The target was a transposase family protein from Cyanophyceae, or possibly one domain of it. Its site was a mostly helical surface on which aromatic and aliphatic side chains lay among charged ones.

Target sequence: MTYEQVKSLKSEDFKRLCGVRPDTFNEMLEVVRSLHRTKQKTGRPGKLSLEDQLLMTLEYWREYRTYFHIGQSWGVNESTAYRIIRKIEDTLTKSAYLLFFG

Starting minibinder, 88 residues: HKSLSLAFYFAVLKMLIRRARDGIDSREFREEAARFAREFRKVFESREELRRAYRIALEGLERAAKGPDRELLEETLAAVERLERAAE

Predicted complex (target, then binder):
Amino acid sequence: MTYEQVKSLKSEDFKRLCGVRPDTFNEMLEVVRSLHRTKQKTGRPGKLSLEDQLLMTLEYWREYRTYFHIGQSWGVNESTAYRIIRKIEDTLTKSAYLLFFG
Amino acid sequence: HKSLSLAFYFAVLKMLIRRARDGIDSREFREEAARFAREFRKVFESREELRRAYRIALEGLERAAKGPDRELLEETLAAVERLERAAE
Repeated sequence: MTYEQVKSLKSEDFKRLCGVRPDTFNEMLEVVRSLHRTKQKTGRPGKLSLEDQLLMTLEYWREYRTYFHIGQSWGVNESTAYRIIRKIEDTLTKSAYLLFFG
Repeated sequence: HKSLSLAFYFAVLKMLIRRARDGIDSREFREEAARFAREFRKVFESREELRRAYRIALEGLERAAKGPDRELLEETLAAVERLERAAE
């Protein structure tokens, strides 16, 4: 399910689908936007939004799904799903550290 | 400087444990997760609600870095999840 499909759900339904409340999702998204925009410029054809990349990562965490399965669900190949999820994880890890000590 | 929620920090702890578990056959992945956890000591120990969960996570990650143990990491993740629920 894409961000456009879930963004207007009630908090409890959002949490059931994504594993976190909308406020927590928005915190994560702000962290990703802050660092991602600084280090990477977008413009690639067929790319998922940052919101969708974060949702993909949360789905991976909650569902015990393989990267192949996530890729089929999101319309990207397995290696692309792996790179997106790893990037989001690394960004969240580094940004939490930097924002705390920054 | 923005303050991040308790839920965000619990998510980071769980993510580190999952990365070690998902890469259990790679010493480099296990060691990487333990190293990130050590780098975050001041972050996690600055919040009273996170200290116990952090110390459990770090101990599990350090032990898994020395030798692959999927069951240990599953138990570590479950313990952090219980502490997260208690903090809600």

All structures and outcomes described here were computed predictions, not measurements, and real binding may differ.

The first trial made the replacements His1Met and Lys2Ala in the binder's opening loop, where His1 had rested against target Gly102 and Lys2 had formed a salt bridge with target Glu30. Predicted binding was diminished by the pair. Met1 only grazed target Leu99, and Ala2 had no steady partner. The lost charge pairing may have contributed, although the two effects could not be separated. The starting design remained the current lead.

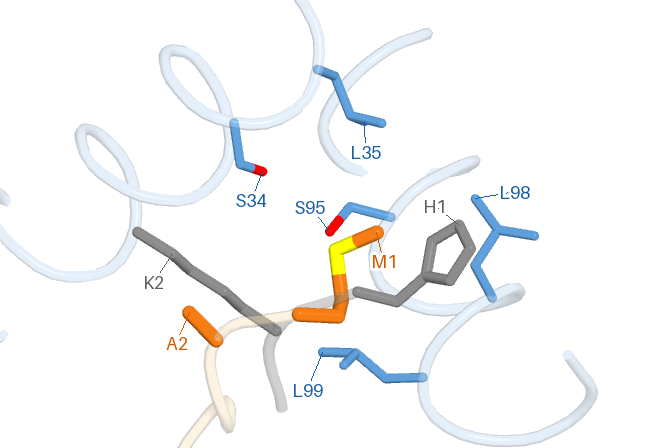
His1Met and Lys2Ala are overlaid near target Ser34, Leu35 and Leu99, with old side chains in gray, new ones in orange and target residues in blue. Each close-up shows one of several predicted models, with close polar atoms joined by dashes; the text counts only contacts that most of the models share.

The second trial combined Met15Leu in the binder's first helix with Lys42Pro in its second. Met15 had touched target Trp61, Glu89 and Thr93, and Lys42 had touched target Phe101. The modeled interface after these replacements was plausibly far more stable. Leu15 retained target Trp61 and Glu89, Pro42 met target Phe100, and binder Arg19 gained a hydrogen bond to the backbone of target Arg86. Compact nonpolar side chains may have suited these aromatic surfaces better than long, flexible ones, but neither replacement could be credited alone. Both were carried forward.

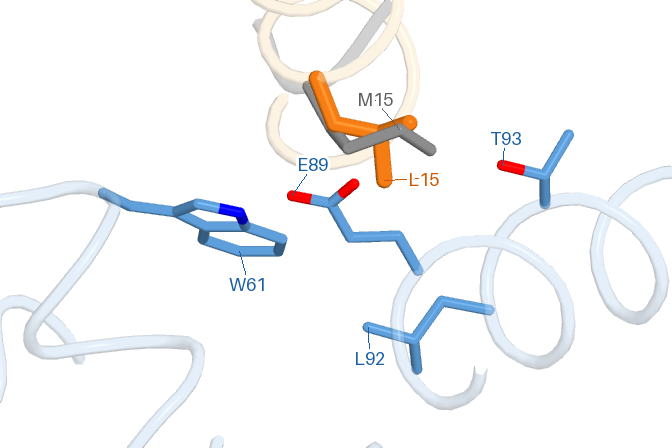
Met15Leu is shown with target Trp61, Glu89, Leu92 and Thr93.

The third trial introduced Phe40His and Pro42Leu into the second helix, where Phe40 had lain against target Thr93 and Tyr97, and Pro42 against target Phe100. Of the current lead and this variant, the better predicted binder was the lead, by a wide margin. The variant could not be placed reliably on the target, so no contacts were available to explain the result.

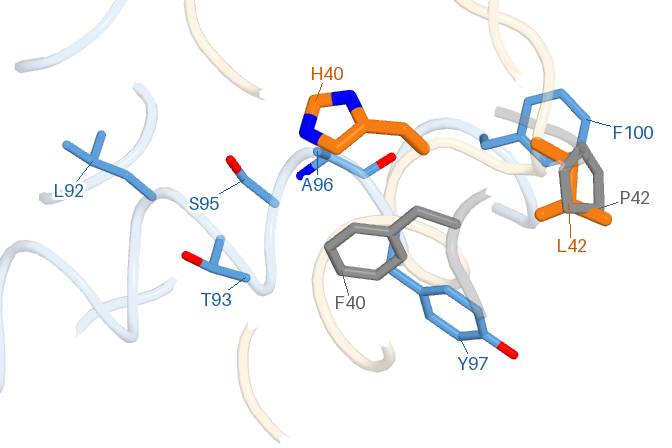
Phe40His and Pro42Leu are laid onto the earlier pose near target Thr93, Tyr97 and Phe100.

The fourth trial made Phe40Leu alone, again changing the ring that had touched target Thr93 and Tyr97. With leucine introduced, the computed verdict for binding was improvement. Leu40 contacted target Ala96 and Tyr97, which suggested that a smaller side chain, still hydrophobic, fitted this part of the target helix more comfortably. The variant became the current lead.

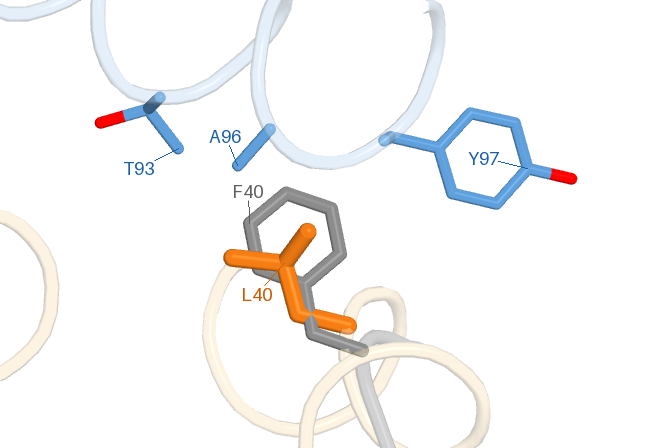
Phe40Leu is shown with target Thr93, Ala96 and Tyr97.

The fifth trial made Ala7His in the first helix, where the alanine methyl group had met target Thr24. In comparison to the current lead, this binder showed a loss of predicted affinity. His7 touched the same threonine and gained no other partner. The contacts offered no clear cause, though the ring may have been harder to accommodate than a methyl group. Alanine was retained.

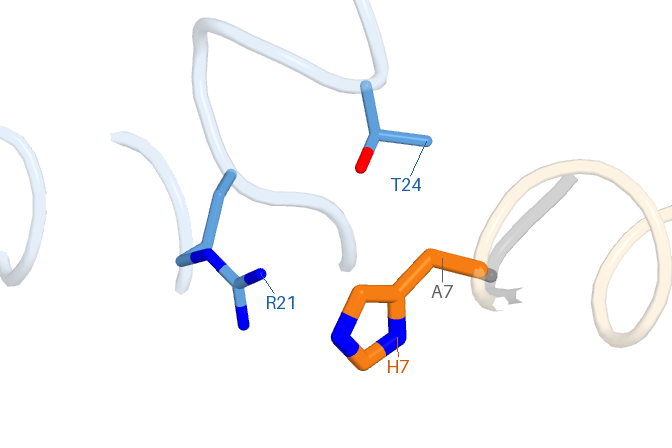
Ala7His is shown with target Arg21 and Thr24.

The sixth trial paired Phe29Glu with Glu39Ile in the second helix. Phe29 had only brushed target Tyr82 and Arg86, and Glu39 had scarcely reached target Tyr97. When the pair was modeled, the complex was stabilized. Glu29 formed a salt bridge with target Arg86, taking over from binder Glu32, while Ile39 settled against target Tyr97. Binder Arg18 also gained a hydrogen bond to the backbone of target Trp61. Each new residue seemed better matched to its neighbor, an acid beside a base and a hydrocarbon beside a ring, although their separate shares were unknown. Both entered the current lead.

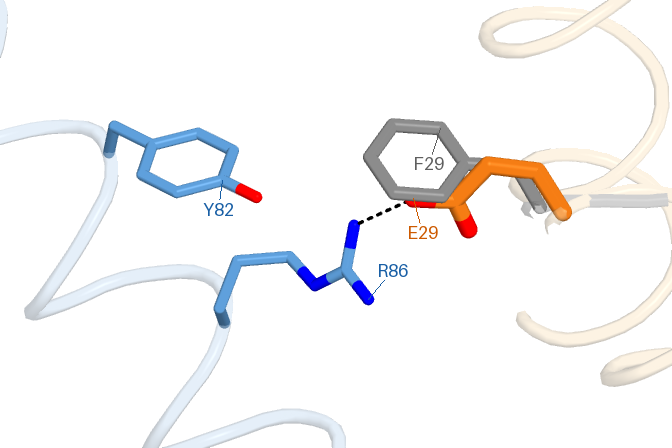
Phe29Glu is shown with target Tyr82 and Arg86.

The seventh trial made Leu40Gly, at the position that had contacted target Ala96 and Tyr97. Predicted binding was greatly diminished by it, and no dependable arrangement of the complex emerged. Glycine offers no side chain for packing and tends to loosen helices, either of which could have accounted for the loss. Leucine was kept.

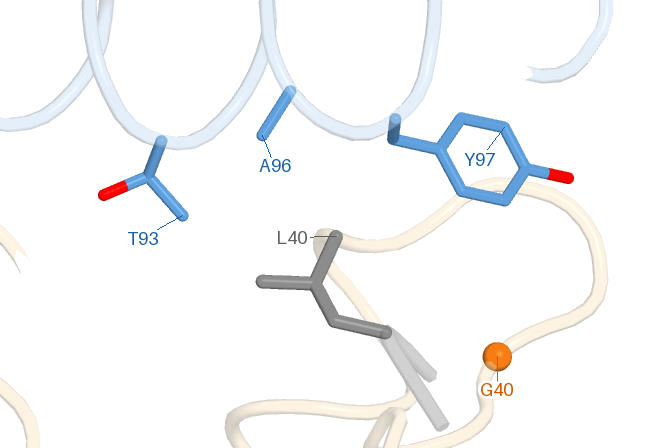
Leu40Gly is laid onto the earlier pose near target Thr93, Ala96 and Tyr97.

The eighth trial brought Phe36Gln and Val43Ser into the second helix, where Phe36 had touched target Thr93 and Val43 had touched target Phe100. The modeled interface afterward was plausibly far less stable. Gln36 hardly reached the threonine, Ser43 made no lasting contact, and the hydrogen bond from binder Asp22 to target Tyr60 disappeared. The polar pair probably gave up nonpolar packing without supplying hydrogen bonds in return. Neither was adopted.

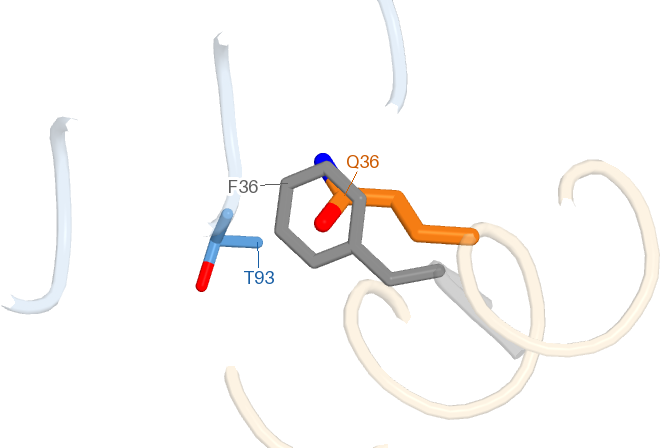
Phe36Gln is shown beside target Thr93, with the old binder laid onto the new pose.

The ninth trial made Leu15Met and Leu16Ile in the first helix. Leu15 had lain against target Trp61 and Glu89, whereas Leu16 had just skimmed target Thr93. Of the two designs, the one expected to bind better was the current lead. Met15 kept the same partners, but Ile16 had no steady one, and binder Arg19 lost its bond to the target backbone. The salt bridge from binder Glu88 to target Lys15 also vanished. The result was consistent with a preference for leucine at binder position 15, without isolating it.

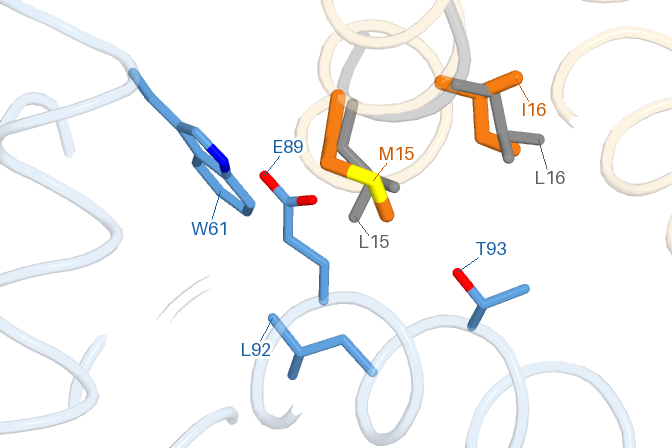
Leu15Met and Leu16Ile are shown with target Trp61, Glu89, Leu92 and Thr93.

The tenth trial combined Lys2Ile in the opening loop with Ser46Thr in the second helix. In the current lead, Lys2 only grazed target Leu99, and Ser46 rested on target Phe100. With both introduced, the computed verdict for binding was severe impairment. The variant's position on the target was uncertain, leaving the cause unexplained, and the pair was set aside.

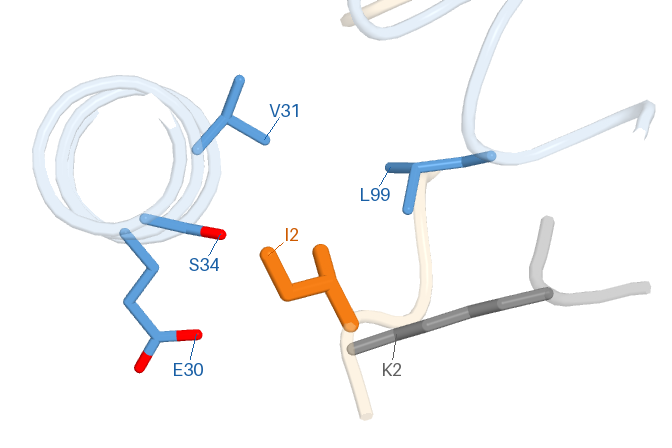
Lys2Ile is laid onto the earlier pose near target Glu30, Val31, Ser34 and Leu99.

The eleventh trial made Phe8Val and Leu40Ile. From the first helix, Phe8 had spanned target Glu27, Met28, Val31 and Leu92; from the second, Leu40 had met target Ala96 and Tyr97. Compared with the current lead, the variant showed a large loss of predicted affinity. Val8 reached only target Met28, and Ile40 made marginal contact with target Tyr97. Valine probably lacked the reach of the ring, while isoleucine, which branches nearer the backbone than leucine, may have fitted less well. The lead was unchanged.

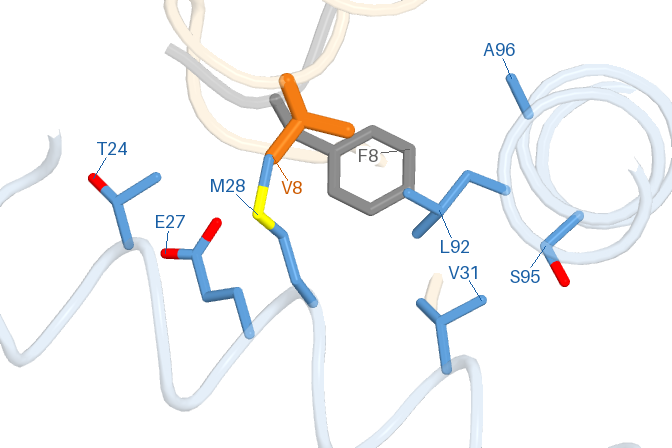
Phe8Val is shown with target Glu27, Met28, Val31 and Leu92.

The twelfth trial paired Lys2Ala with Leu15Ala. Lys2 had lightly touched target Leu99, and Leu15 had contacted target Trp61 and Glu89. When these replacements were modeled, the complex was strongly destabilized. Both alanines kept those neighbors, but binder Arg19 lost its salt bridge with target Glu89 and its hydrogen bond to the backbone of target Arg86. The bulk of Leu15 may have helped seat the first helix for these interactions, although the loop replacement could also have mattered. Neither was kept.

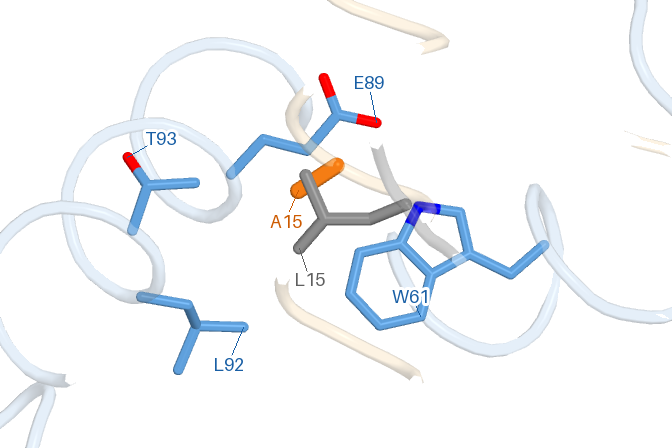
Leu15Ala is shown with target Trp61, Glu89, Leu92 and Thr93.

The thirteenth trial made Ser5Ala and Phe36Arg. Ser5, in the opening loop, had formed backbone and side-chain hydrogen bonds with target Glu27, and Phe36 had leaned on target Thr93. Predicted binding was sharply diminished by the pair, and no trustworthy placement was obtained. Removing the serine hydroxyl or putting a charge at a packing position could each have been responsible. The current lead stood.

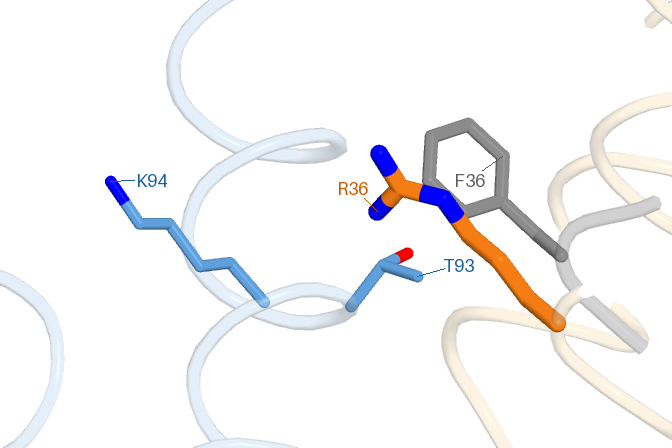
Phe36Arg is laid onto the earlier pose near target Thr93 and Lys94.

The fourteenth trial combined Leu4Arg in the opening loop with Ala11Ile in the first helix. Leu4 had touched target Glu27 and Leu99, and Ala11 had touched target Trp61. The resulting modeled interface was plausibly less stable. Both new residues kept those partners; Arg4 added a salt bridge with target Glu30, and Ile11 reached target Met28. However, binder Arg18 and Arg19 lost their hydrogen bonds to the target backbone, and binder Tyr9 left target Ala96. The local gains were apparently outweighed by losses elsewhere, and the pair was not carried forward.

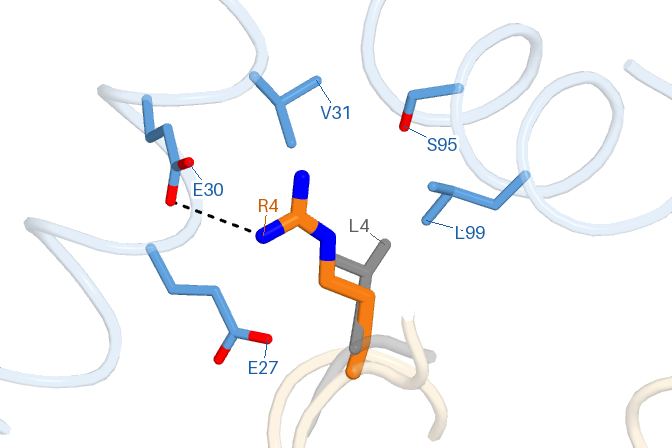
Leu4Arg is shown with target Glu27, Glu30, Val31 and Leu99.

The fifteenth trial made Leu15Ala together with Pro42Glu. Leu15 had met target Trp61 and Glu89, while Pro42 by then lay against both Phe100 and Phe101 of the target. Of the variant and the current lead, the lead was by far the better predicted binder. The variant had no well-defined bound position. Reduced bulk in the first helix and a charge beside two nonpolar rings were both possible causes.

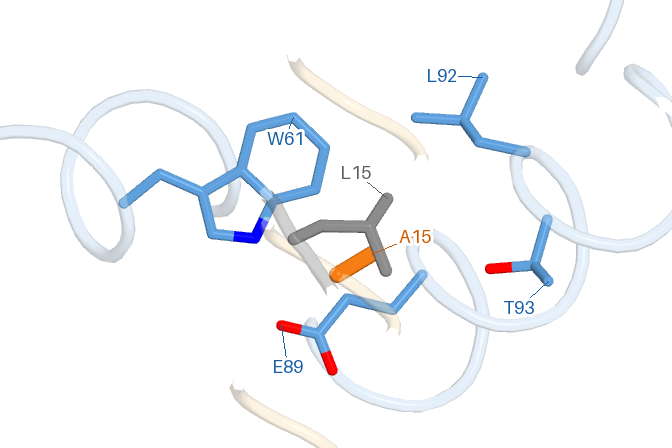
Leu15Ala is shown near target Trp61, Glu89, Leu92 and Thr93.

The sixteenth trial made Arg18Leu in the first helix. Arg18 had both lain against target Trp61 and formed a hydrogen bond to its backbone. With leucine introduced, the computed verdict for binding was major impairment. Leu18 still touched the tryptophan, but its side chain could not donate a hydrogen bond, and binder Arg19 lost its bond and packing with target Arg86. New packing elsewhere did not appear to compensate for these polar links. Arginine was retained.

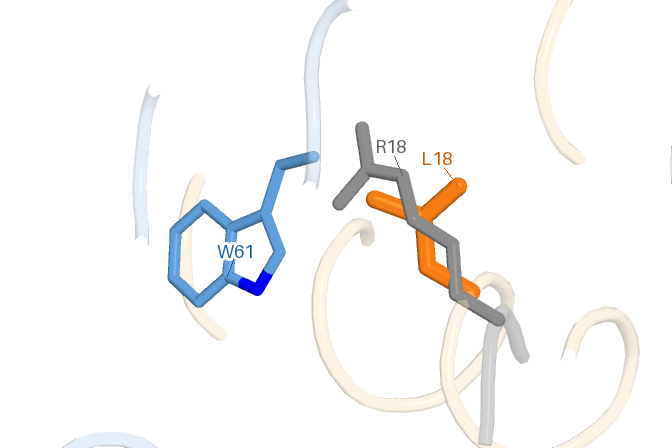
Arg18Leu is shown with target Trp61.

The seventeenth trial made Pro42Trp, where proline had contacted target Phe100 and Phe101. When it was modeled, the complex was greatly destabilized, and the binder could not be positioned with confidence. Hydrophobic character alone thus seemed insufficient here. Tryptophan may have been too large, or proline may have shaped the helix favorably. Proline stayed.

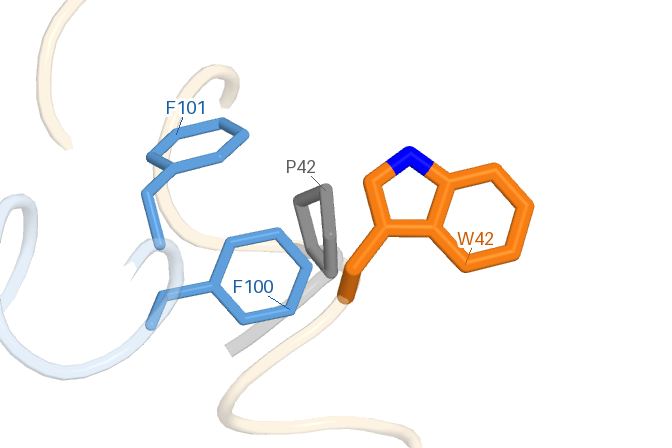
Pro42Trp is shown with target Phe100 and Phe101.

The eighteenth trial combined Ser5Tyr and Arg18Phe, at positions that had formed hydrogen bonds with target Glu27 and the backbone of target Trp61, respectively. Predicted binding was much diminished by the pair, and the geometry of the complex was unresolved. Tyrosine carries its hydroxyl much farther out than serine, and the phenylalanine ring has no donor, so either polar link might have been disrupted. Neither replacement was adopted.

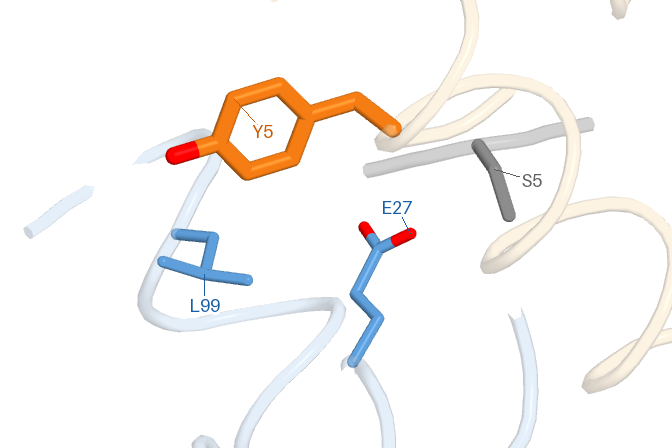
Ser5Tyr is shown with target Glu27 and Leu99.

The best design overall was the lead established in the sixth trial, carrying Met15Leu, Phe29Glu, Glu39Ile, Phe40Leu and Lys42Pro. It was predicted to bind far better than the starting design, and its interface was modeled with confidence.

Final sequence: HKSLSLAFYFAVLKLLIRRARDGIDSREEREEAARFARILRPVFESREELRRAYRIALEGLERAAKGPDRELLEETLAAVERLERAAE

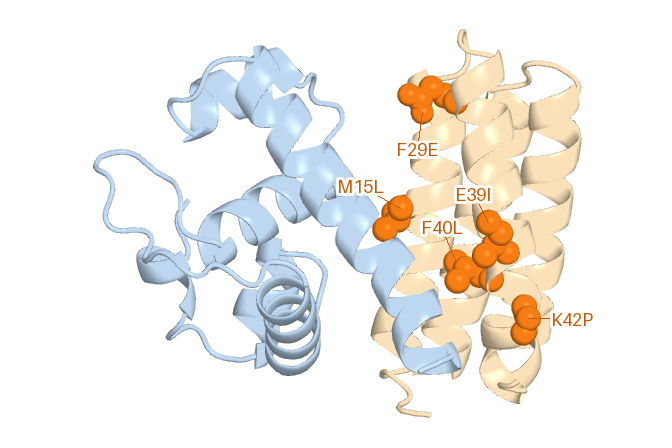
The whole final complex is shown with the target in pale blue, the binder in pale orange and the side chains that differ from the start as orange spheres.

Taken together, the predictions favored a binder whose two contacting helices presented closely fitted nonpolar side chains. On the first helix, these were a small Ala7 against target Thr24, an aromatic Phe8 across target Met28, Val31 and Leu92, and Leu15 against target Trp61. On the second, they were Phe36 against target Thr93, Ile39 and Leu40 against target Tyr97, and Pro42 and Val43 against target Phe100. The favored polar links ran from binder Ser5 to target Glu27, from binder Arg18 to the backbone of target Trp61, from binder Arg19 to target Glu89 and Asp90, and from binder Glu29 to target Arg86.

The evidence was firmest for binder Ala7, Arg18, Leu40 and Pro42, whose positions were each varied alone; the other preferences rested on paired replacements or on modeled contacts only. The predictions disfavored stripping down the packing residues or making them polar, placing bulky aromatic rings at binder positions 7 and 42, and trading hydrogen bonds to the target backbone for extra contacts elsewhere.